Side-chain swaps in a nanobody against a Brevibacillus NUDIX hydrolase

Target, the NUDIX hydrolase (possibly one domain of it): MELLHVNVAYVLLYDPDADKVLMVQNEEHWSLPGGKREAGELLCDAAKREAMEETGLSVQVGQIVHVSEKVIGREFATFVTFMGEIVGGELGTTDSEIQASGKALPKQKS

Starting nanobody, numbered sequentially along the chain: EVQLVESGGGLVQPGGSLRLSCAASGRTSRINAIGWFRQAPGQEREFVALINWDSGSTDYSDSAKGRFTISRDNAKNTVYLQMNSLKPEDTGVYFCAAFIPKLQSWSYWGQGTQVTVSS

Co-folded model of the target and the binder:
């Protein structure tokens, strides 16, 4: 049996003054900025690229703070979360939306 | 983000064949798998087949094995479901859906295409 893998990288952008984490919304789904690693990328590079694409922000990526796994059909998925810092850019308005949480990300009203 | 459009449904006699198409567009680089699901009136939607987007690995339900073949045209971002030896119990609305690893779910669905197998 051949092992088939997909790798997903996220970046955790924490604002300690507001005690909030930057999230993005894809239709009805909230997630950390992130996405699937492309061919030829390191996971940290995927996290930076996805942050720019989804939020318009340039980020610096640090240590891994969470790893998890899931089975999707015949493939194994590995999800890696990096700690990050915003180093530039401006938050985009059309591709992302910020929702804040002081702990676990609670869903709020509209 | 990802849009899916099914086509190829229709009316066919038992023992006949149909080829369904699922055209994917938008941010297709985010897709891990395309799956076909079907729903008969008054029944729950059931899994039929899937293909992993990049690897081409496939999986089938017990009812589809040996009769249905899922495939992908890499150049056109289109997934096909070739259905042979069709039976009346294959009747239903066939949906394609995309599994998005970032969202950890079957997050995008087409509107469906009707397949009717009847004398």
């Amino acid at each position: 049996m051949e092992l088939l893998h997909v790798n997903v990288a996220y970046v955790l952008l924490y604002d300690p003054d507001a005690d909030k984490v930057l999230m993005v919304q894809n239709e009805e789904h909230w997630s950390l900025p992130g996405g699937k690693r492309e061919a030829g990328e390191l996971l940290c590079d995927a996290a930076k690229r996805e942050a720019m694409e989804e939020t318009g922000l340039s980020v610096q990526v640090g240590q891994i703070v969470h790893v998890s796994e899931k089975v999707i059909g015949r493939e194994f998925a590995t999800f890696v979360t990096f700690m990050g810092e915003i180093v530039g850019g401006e938050l985009g308005t059309t591709d992302s939306e910020i929702q804040a949480s002081g702990k676990a990300l609670p869903k709020q009203k509209s | 983000e990802v849009q899916l459009v099914e086509s190829g449904g229709g009316l066919v006699q038992p023992g006949g064949s149909l080829r369904l198409s699922c055209a994917a567009s938008g941010r297709t680089s985010r897709i891990n798998a395309i799956g076909w699901f079907r729903q008969a009136p008054g029944q729950e939607r059931e899994f039929v087949a899937l293909i992993n987007w990049d690897s081409g690995s496939t999986d089938y339900s017990d009812s589809a094995k040996g009769r249905f073949t899922i495939s992908r045209d890499n150049a056109k971002n289109t997934v096909y479901l070739q259905m042979n030896s069709l039976k009346p119990e294959d009747t239903g609305v066939y949906f394609c859906a995309a599994f998005i690893p970032k969202l950890q779910s079957w997050s995008y669905w087409g509107q469906g295409t009707q397949v009717t197998v009847s004398s």

All structures and effects on binding here came from computational prediction, not measurement.

For this binder, Phe99→Tyr/Gln104→Gly was predicted to hinder binding. In CDR3, Phe99 had packed on target Ile72, while Gln104 lay against target Phe79 and made a backbone hydrogen bond to Lys70. The mutant had no reliable pose, so neither the added hydroxyl nor the deleted side chain could be singled out.

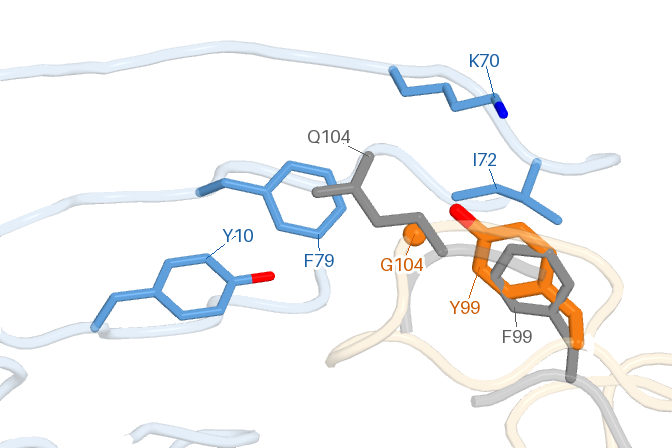
Phe99→Tyr/Gln104→Gly near target Lys70, Ile72 and Phe79, with old side chains gray, new ones orange and target residues blue. In every panel, a dashed line is a polar contact in that particular model; a bond that most other predictions lack is treated as absent in the text.

Next to the incumbent, still the starting design, the Asp59→Glu/Lys102→Asn mutant was predicted to bind far worse. CDR2's Asp59 had rested on target Arg74. CDR3's Lys102 had hydrogen-bonded to target Tyr10 and Gly34 and formed a salt bridge with Glu54. No dependable pose emerged, but short, neutral asparagine could not have replaced that bridge.

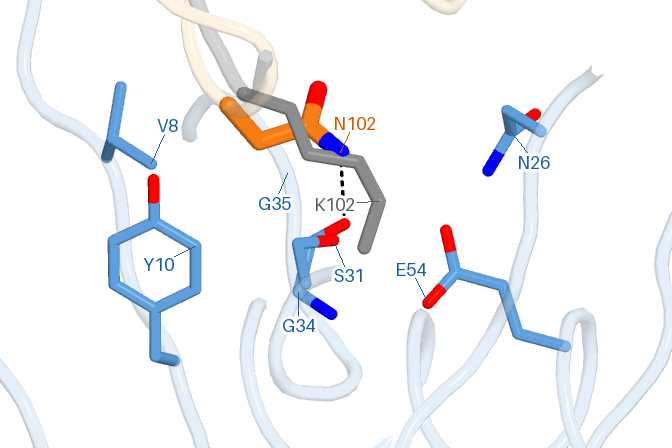
Lys102→Asn near target Tyr10, Gly34 and Glu54.

As a variant of the incumbent, Thr58→Gln/Asp59→Tyr was modelled as a weaker binder. Thr58 had only grazed target Arg74, against which Asp59 packed. The model could not place the mutant with confidence, leaving the cause open.

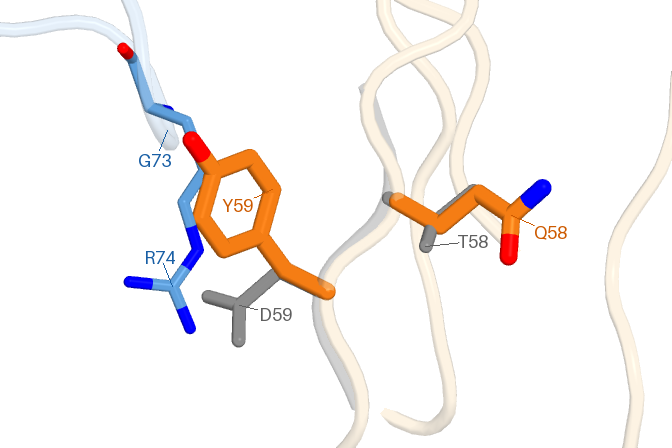
Thr58→Gln/Asp59→Tyr, laid onto the earlier design's pose, near target Gly73 and Arg74.

With Ser55→Gly/Pro101→Ile, binding was likely to be better, and both swaps were kept. Gly55 gave up serine's contact with target Leu4. In CDR3, however, Ile101 packed on target Val8 and Phe79, which proline had only brushed, and a branched hydrocarbon plausibly covered that greasy strand surface better. Binder Asn52 also gained a hydrogen bond to the target's Ile72 backbone.

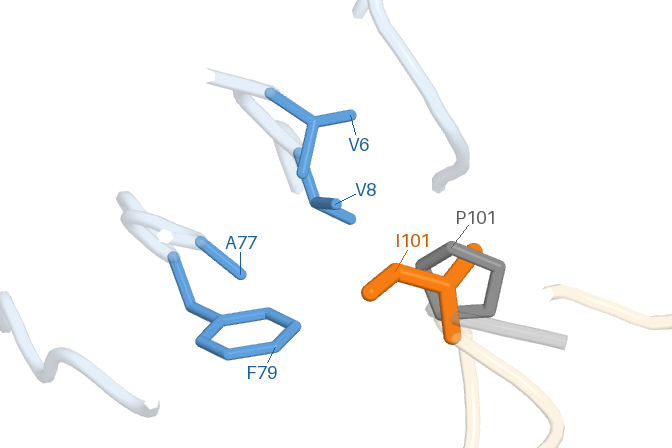
Pro101→Ile near target Val6, Val8 and Phe79.

Computed for Arg27→His/Arg30→Leu: roughly unaltered binding, so the incumbent stayed. In CDR1, His27 traded arginine's salt bridges with target Asp95 and Glu97 for a hydrogen bond and packing with Glu97. Arg30, which originally paired with target Glu54, now hardly touched the target, and leucine did no more. Neither charge seemed essential.

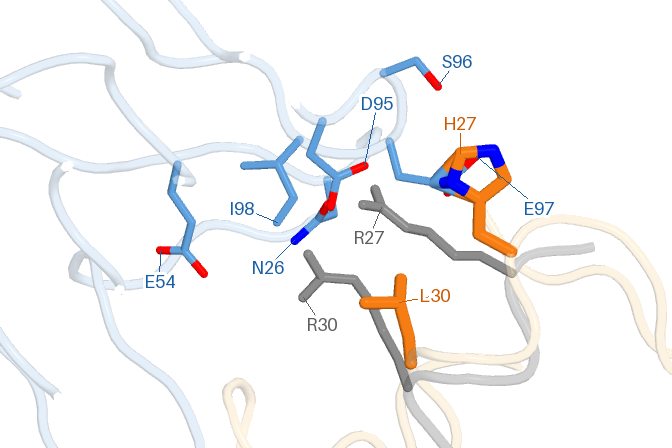
Arg27→His/Arg30→Leu near target Asn26, Asp95 and Glu97.

What happened with Ser57→Trp/Asp59→Ser/Phe99→Trp was that predicted binding stayed about level, and nothing was kept. Trp57 added target Leu4 to serine's Arg74 contact, Ser59 largely let go of target Gly73, and Trp99 sat on target Lys70 and Ile72 as phenylalanine had. Gains and losses may have cancelled.

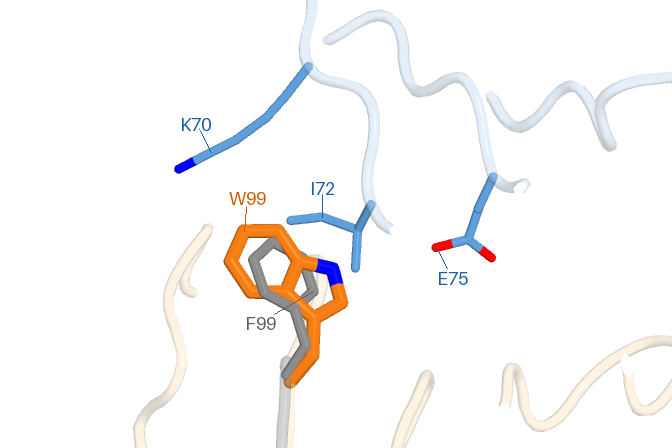
Phe99→Trp near target Lys70, Ile72 and Glu75.

For this nanobody, Ala33→Pro/Asn52→Arg was predicted to hinder binding severely. Ala33 had skimmed target Ile72, while Asn52 bonded to that residue's backbone and packed on Glu75. With no trustworthy pose, proline straining the end of CDR1 and arginine crowding the site were only guesses.

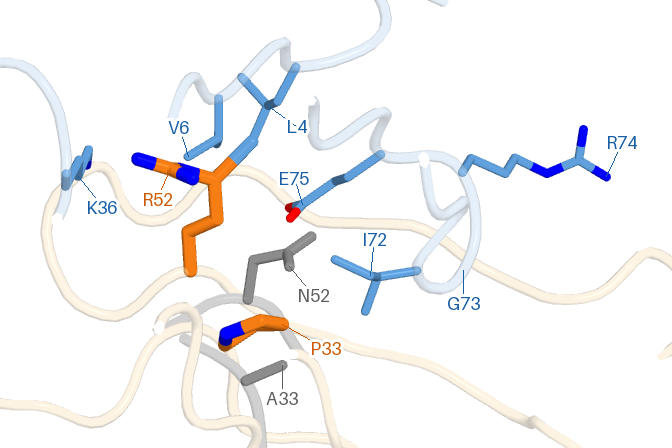
Ala33→Pro/Asn52→Arg near target Ile72 and Glu75.

Beside the incumbent, the Arg30→His/Asn32→His mutant bound better in the model and replaced it. His30, like arginine, stayed at the fringe of target Asn26. His32 kept asparagine's hydrogen bond to target Glu75 and added packing on Val6, Ile72 and Glu75. A ring that could both bond and pack was the likelier contributor, although binder Asn52 lost contacts.

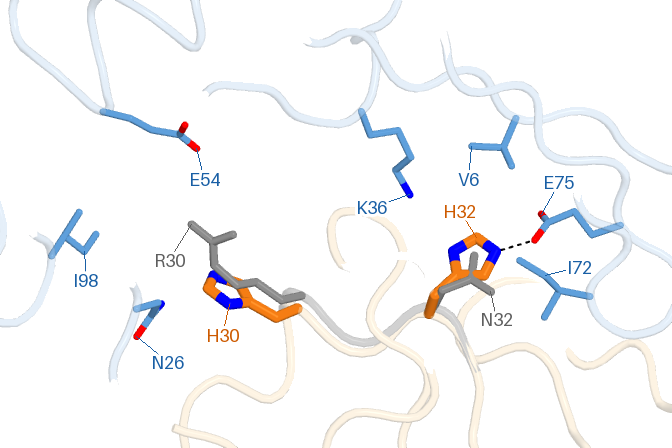
Arg30→His/Asn32→His near target Val6, Asn26, Ile72 and Glu75.

As a variant of the new incumbent, Thr58→Gln/Asp59→Leu was a much weaker binder by prediction. Gln58 gained a backbone hydrogen bond to target Arg74, and Leu59 packed on Gly73 as aspartate had. These contacts did not explain the drop, though both mutants carrying Gln58 had fared poorly.

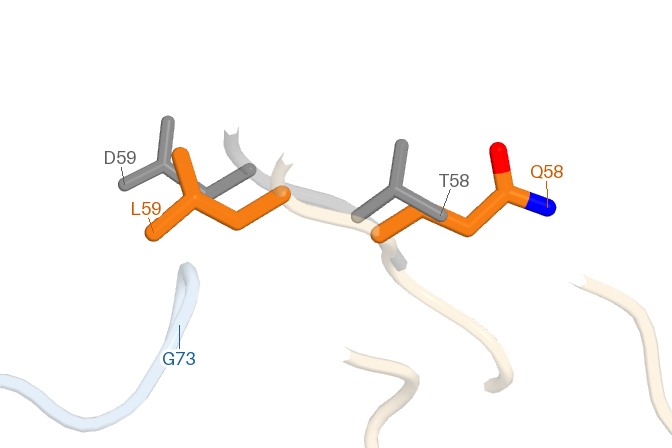
Thr58→Gln/Asp59→Leu near target Gly73.

With Ile31→Phe/Asp59→Tyr/Leu103→Ile, binding was expected to be better, and all three were carried forward. Position 31 made no lasting target contact either way, and Ile103 packed on target His29 like leucine. Tyr59 reached target Arg74 as well as Gly73, and aromatic rings stack well against arginine. Its earlier setback might therefore have come from Gln58, but CDR1 contacts shifted here too, so the credit stayed shared.

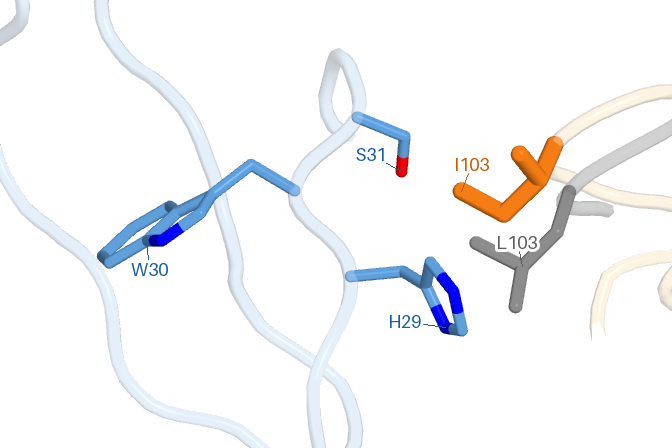
Leu103→Ile near target His29, Trp30 and Ser31.

Computed for Ile34→Val/Ser107→Gly: tighter binding, making this mutant the incumbent. Neither residue at 34 held a steady target contact. In CDR3, Ser107 had packed on target His29, whereas Gly107 made a backbone hydrogen bond to it, perhaps because glycine let the loop settle closer. Binder His32 also gained a hydrogen bond to target Lys36, and framework Val2 packed on target Glu28.

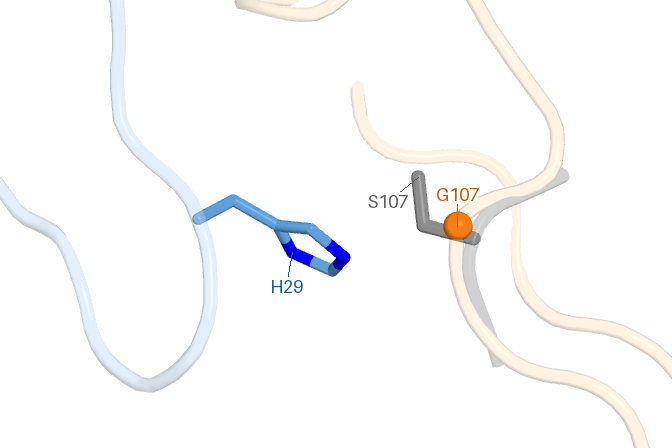
Ser107→Gly near target His29.

What happened with Arg27→Tyr/Asn52→Ile/Tyr108→Phe was that predicted binding went down. Arg27 had by now been salt-bridged to target Glu27, and tyrosine replaced that with packing and a hydrogen bond to Glu97. Ile52 lost the hydrogen bond to target Glu75, and Phe108 lost those to target Glu28 and His29. Packing apparently could not make up for polar partners on these acidic loops.

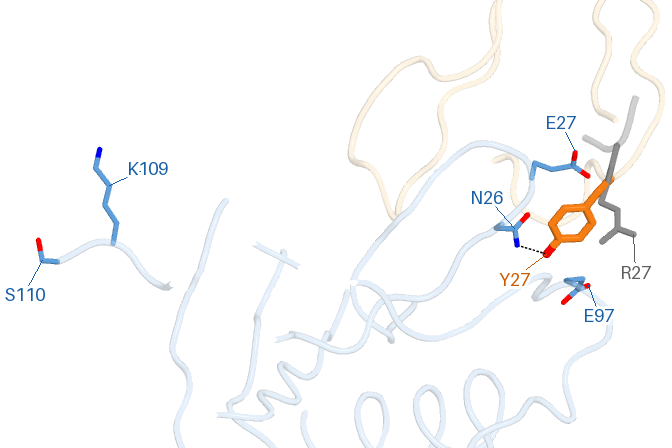
Arg27→Tyr near target Asn26, Glu27 and Glu97.

For this binder, His30→Arg/Phe99→Asp was predicted to hinder binding greatly. Arg30 left histidine's place on target Asn26 and Glu27 to form salt bridges with Glu50, Glu54 and Asp95. Asp99 paired with target Lys70 but lost the ring's packing on Lys70 and Ile72. The new ion pairs, costly to strip of water, seemingly did not repay the lost packing.

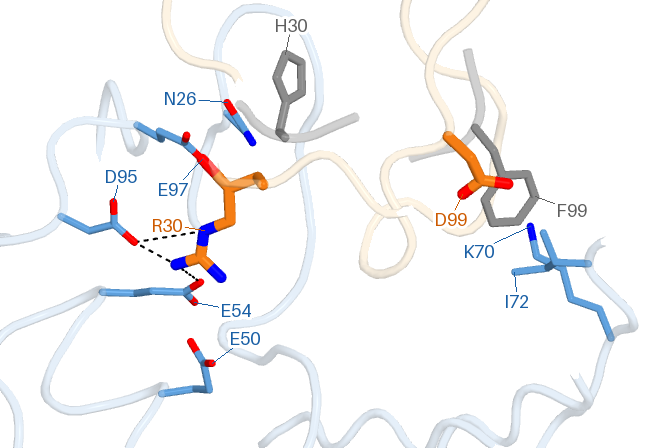
His30→Arg/Phe99→Asp near target Glu50, Glu54, Lys70, Ile72 and Asp95.

Next to the incumbent, the Tyr59→Asp/Ile103→Asn mutant was predicted to bind worse. Asp59 kept target Gly73 and Arg74 but lost Met1, which tyrosine had come to cover. Asn103 stayed on target His29 and added a hydrogen bond to the Trp30 backbone, while binder Gly107 lost its bond to His29. Both swaps shed nonpolar surface, a plausible cost.

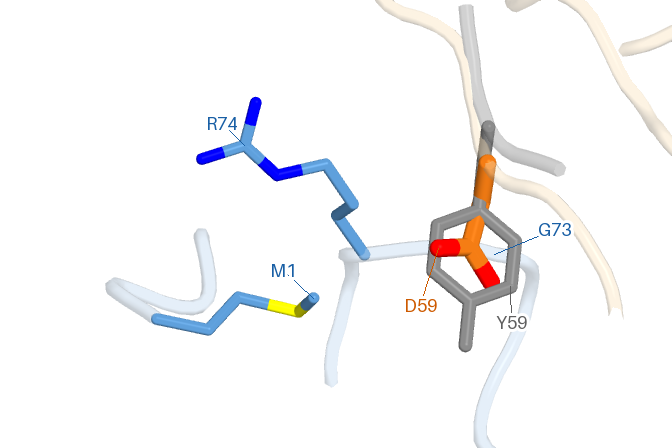
Tyr59→Asp near target Met1, Gly73 and Arg74.

As a variant of the incumbent, Ile101→Glu/Gly107→Gln was modelled as a far weaker binder. Ile101 had packed on target Lys36 and Phe79, and Gly107 had bonded to His29. No convincing pose remained. Burying a carboxylate near Phe79 or crowding His29 could each have been responsible.

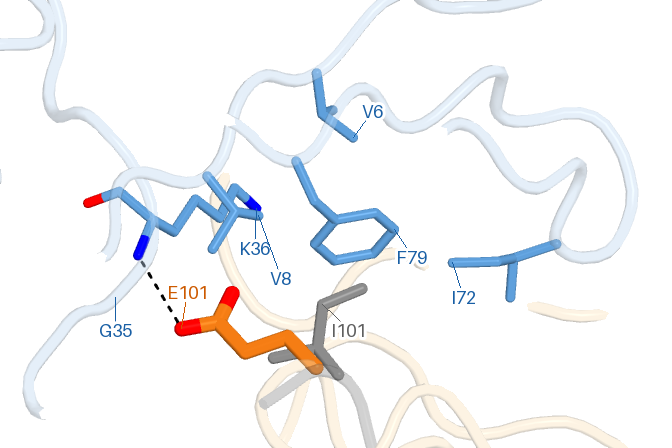
Ile101→Glu near target Val8, Lys36 and Phe79.

With Ile100→Ser/Ile103→Asn/Gln104→Tyr, binding was likely to be much poorer. Ile100 had grazed target His29 and Ile103 had packed on it, while Gln104 now hydrogen-bonded to target Tyr10, Ser68 and Lys70. The mutant's pose was unreliable, but a rigid tyrosine probably could not reproduce glutamine's network.

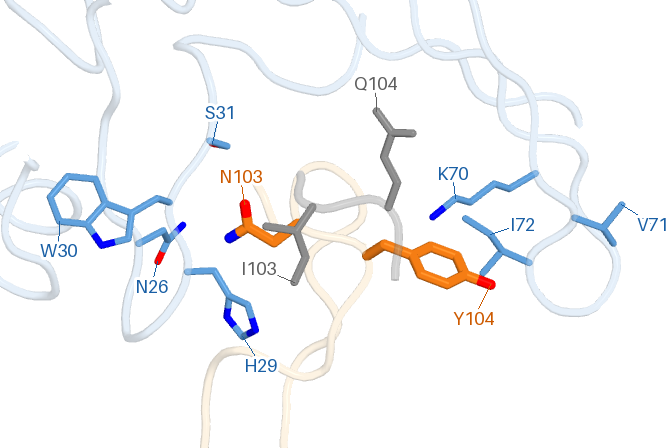
Ile103→Asn/Gln104→Tyr near target His29, Trp30 and Lys70.

Computed for Tyr59→Met/Ile103→Thr: much weaker binding. Met59 held only target Gly73, losing Met1 and Arg74, and the smaller Thr103 still touched target His29. Binder Val2 and Arg27 also lost contacts with target Glu28 and Glu27. Hydrophobicity alone at 59 did not appear to replace the ring.

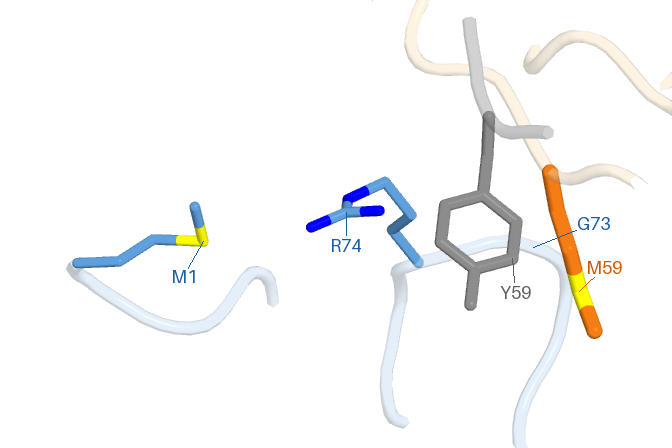
Tyr59→Met near target Met1, Gly73 and Arg74.

What happened with Leu50→Thr/Gln104→Arg was that predicted binding fell. In CDR2, Thr50 touched target Gly73 where leucine had packed on Ile72. Arg104 retained target Ser68 and Phe79 but lost the hydrogen bonds to Tyr10 and Lys70, suggesting that glutamine's shorter, neutral amide fitted better.

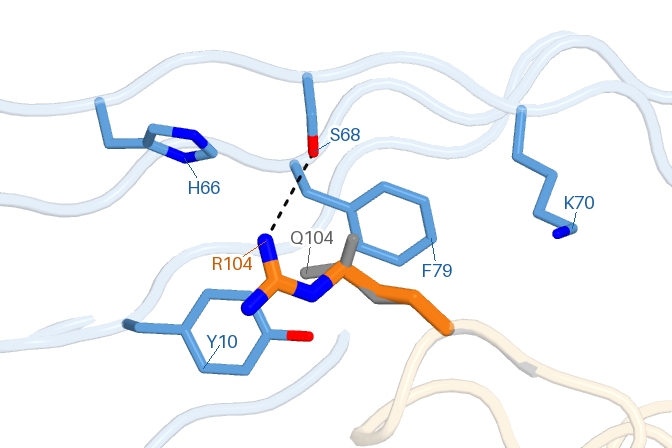
Gln104→Arg near target Tyr10, Ser68, Lys70 and Phe79.

For this nanobody, His30→Arg/Tyr59→Asp, which restored two starting residues, was predicted to hinder binding sharply. Arg30 formed salt bridges with target Asp95 and Glu97 but left Glu27, and Asp59 kept only target Gly73. As in the previous return to Arg30, binder Val2 and Arg27 lost contacts on the target's Glu27–Glu28 loop, so arginine may have drawn CDR1 out of position.

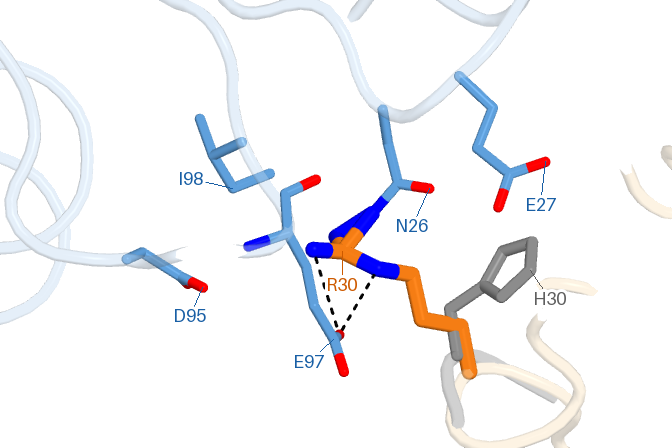
His30→Arg near target Asn26, Glu27, Asp95 and Glu97.

The best design overall was the Ile34→Val/Ser107→Gly mutant, which also carried Arg30→His/Ile31→Phe/Asn32→His/Ser55→Gly/Asp59→Tyr/Pro101→Ile/Leu103→Ile. It had a confidently modelled interface and was predicted to bind far better than the start.

Final sequence: EVQLVESGGGLVQPGGSLRLSCAASGRTSHFHAVGWFRQAPGQEREFVALINWDGGSTYYSDSAKGRFTISRDNAKNTVYLQMNSLKPEDTGVYFCAAFIIKIQSWGYWGQGTQVTVSS

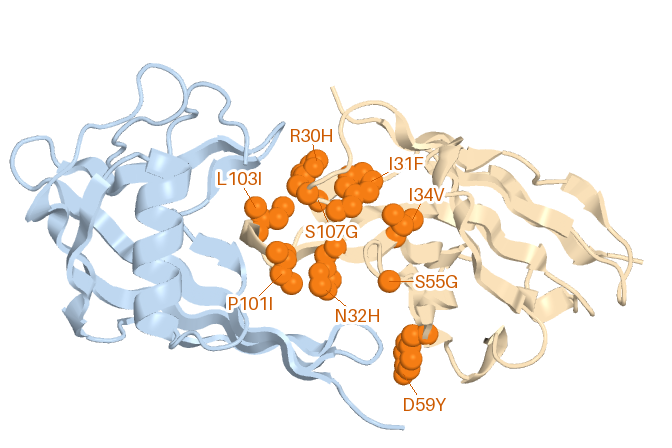
The final complex, with the target pale blue, the binder pale orange and side chains that differ from the start as orange spheres.

Every mutant combined swaps, so the preferences at single positions remained inferences. The predictions favored an interface centered on CDR3: an aromatic at 99 on target Lys70 and Ile72, a branched hydrophobe at 101 on Phe79, lysine at 102 reaching Glu54, and glutamine at 104 bonding to Tyr10, Ser68 and Lys70. Around target His29, they favored an aliphatic residue at 103, glycine at 107 and tyrosine at 108.

Outside CDR3, they favored histidine at 30 by target Asn26 and Glu27, histidine at 32 and asparagine at 52 bonding to target Glu75, leucine at 50 on Ile72, and tyrosine at 59 across Met1, Gly73 and Arg74. They argued against acids at 99 or 101, glutamine at 58, removing established hydrogen-bonding groups, and trading close packing for extra salt bridges.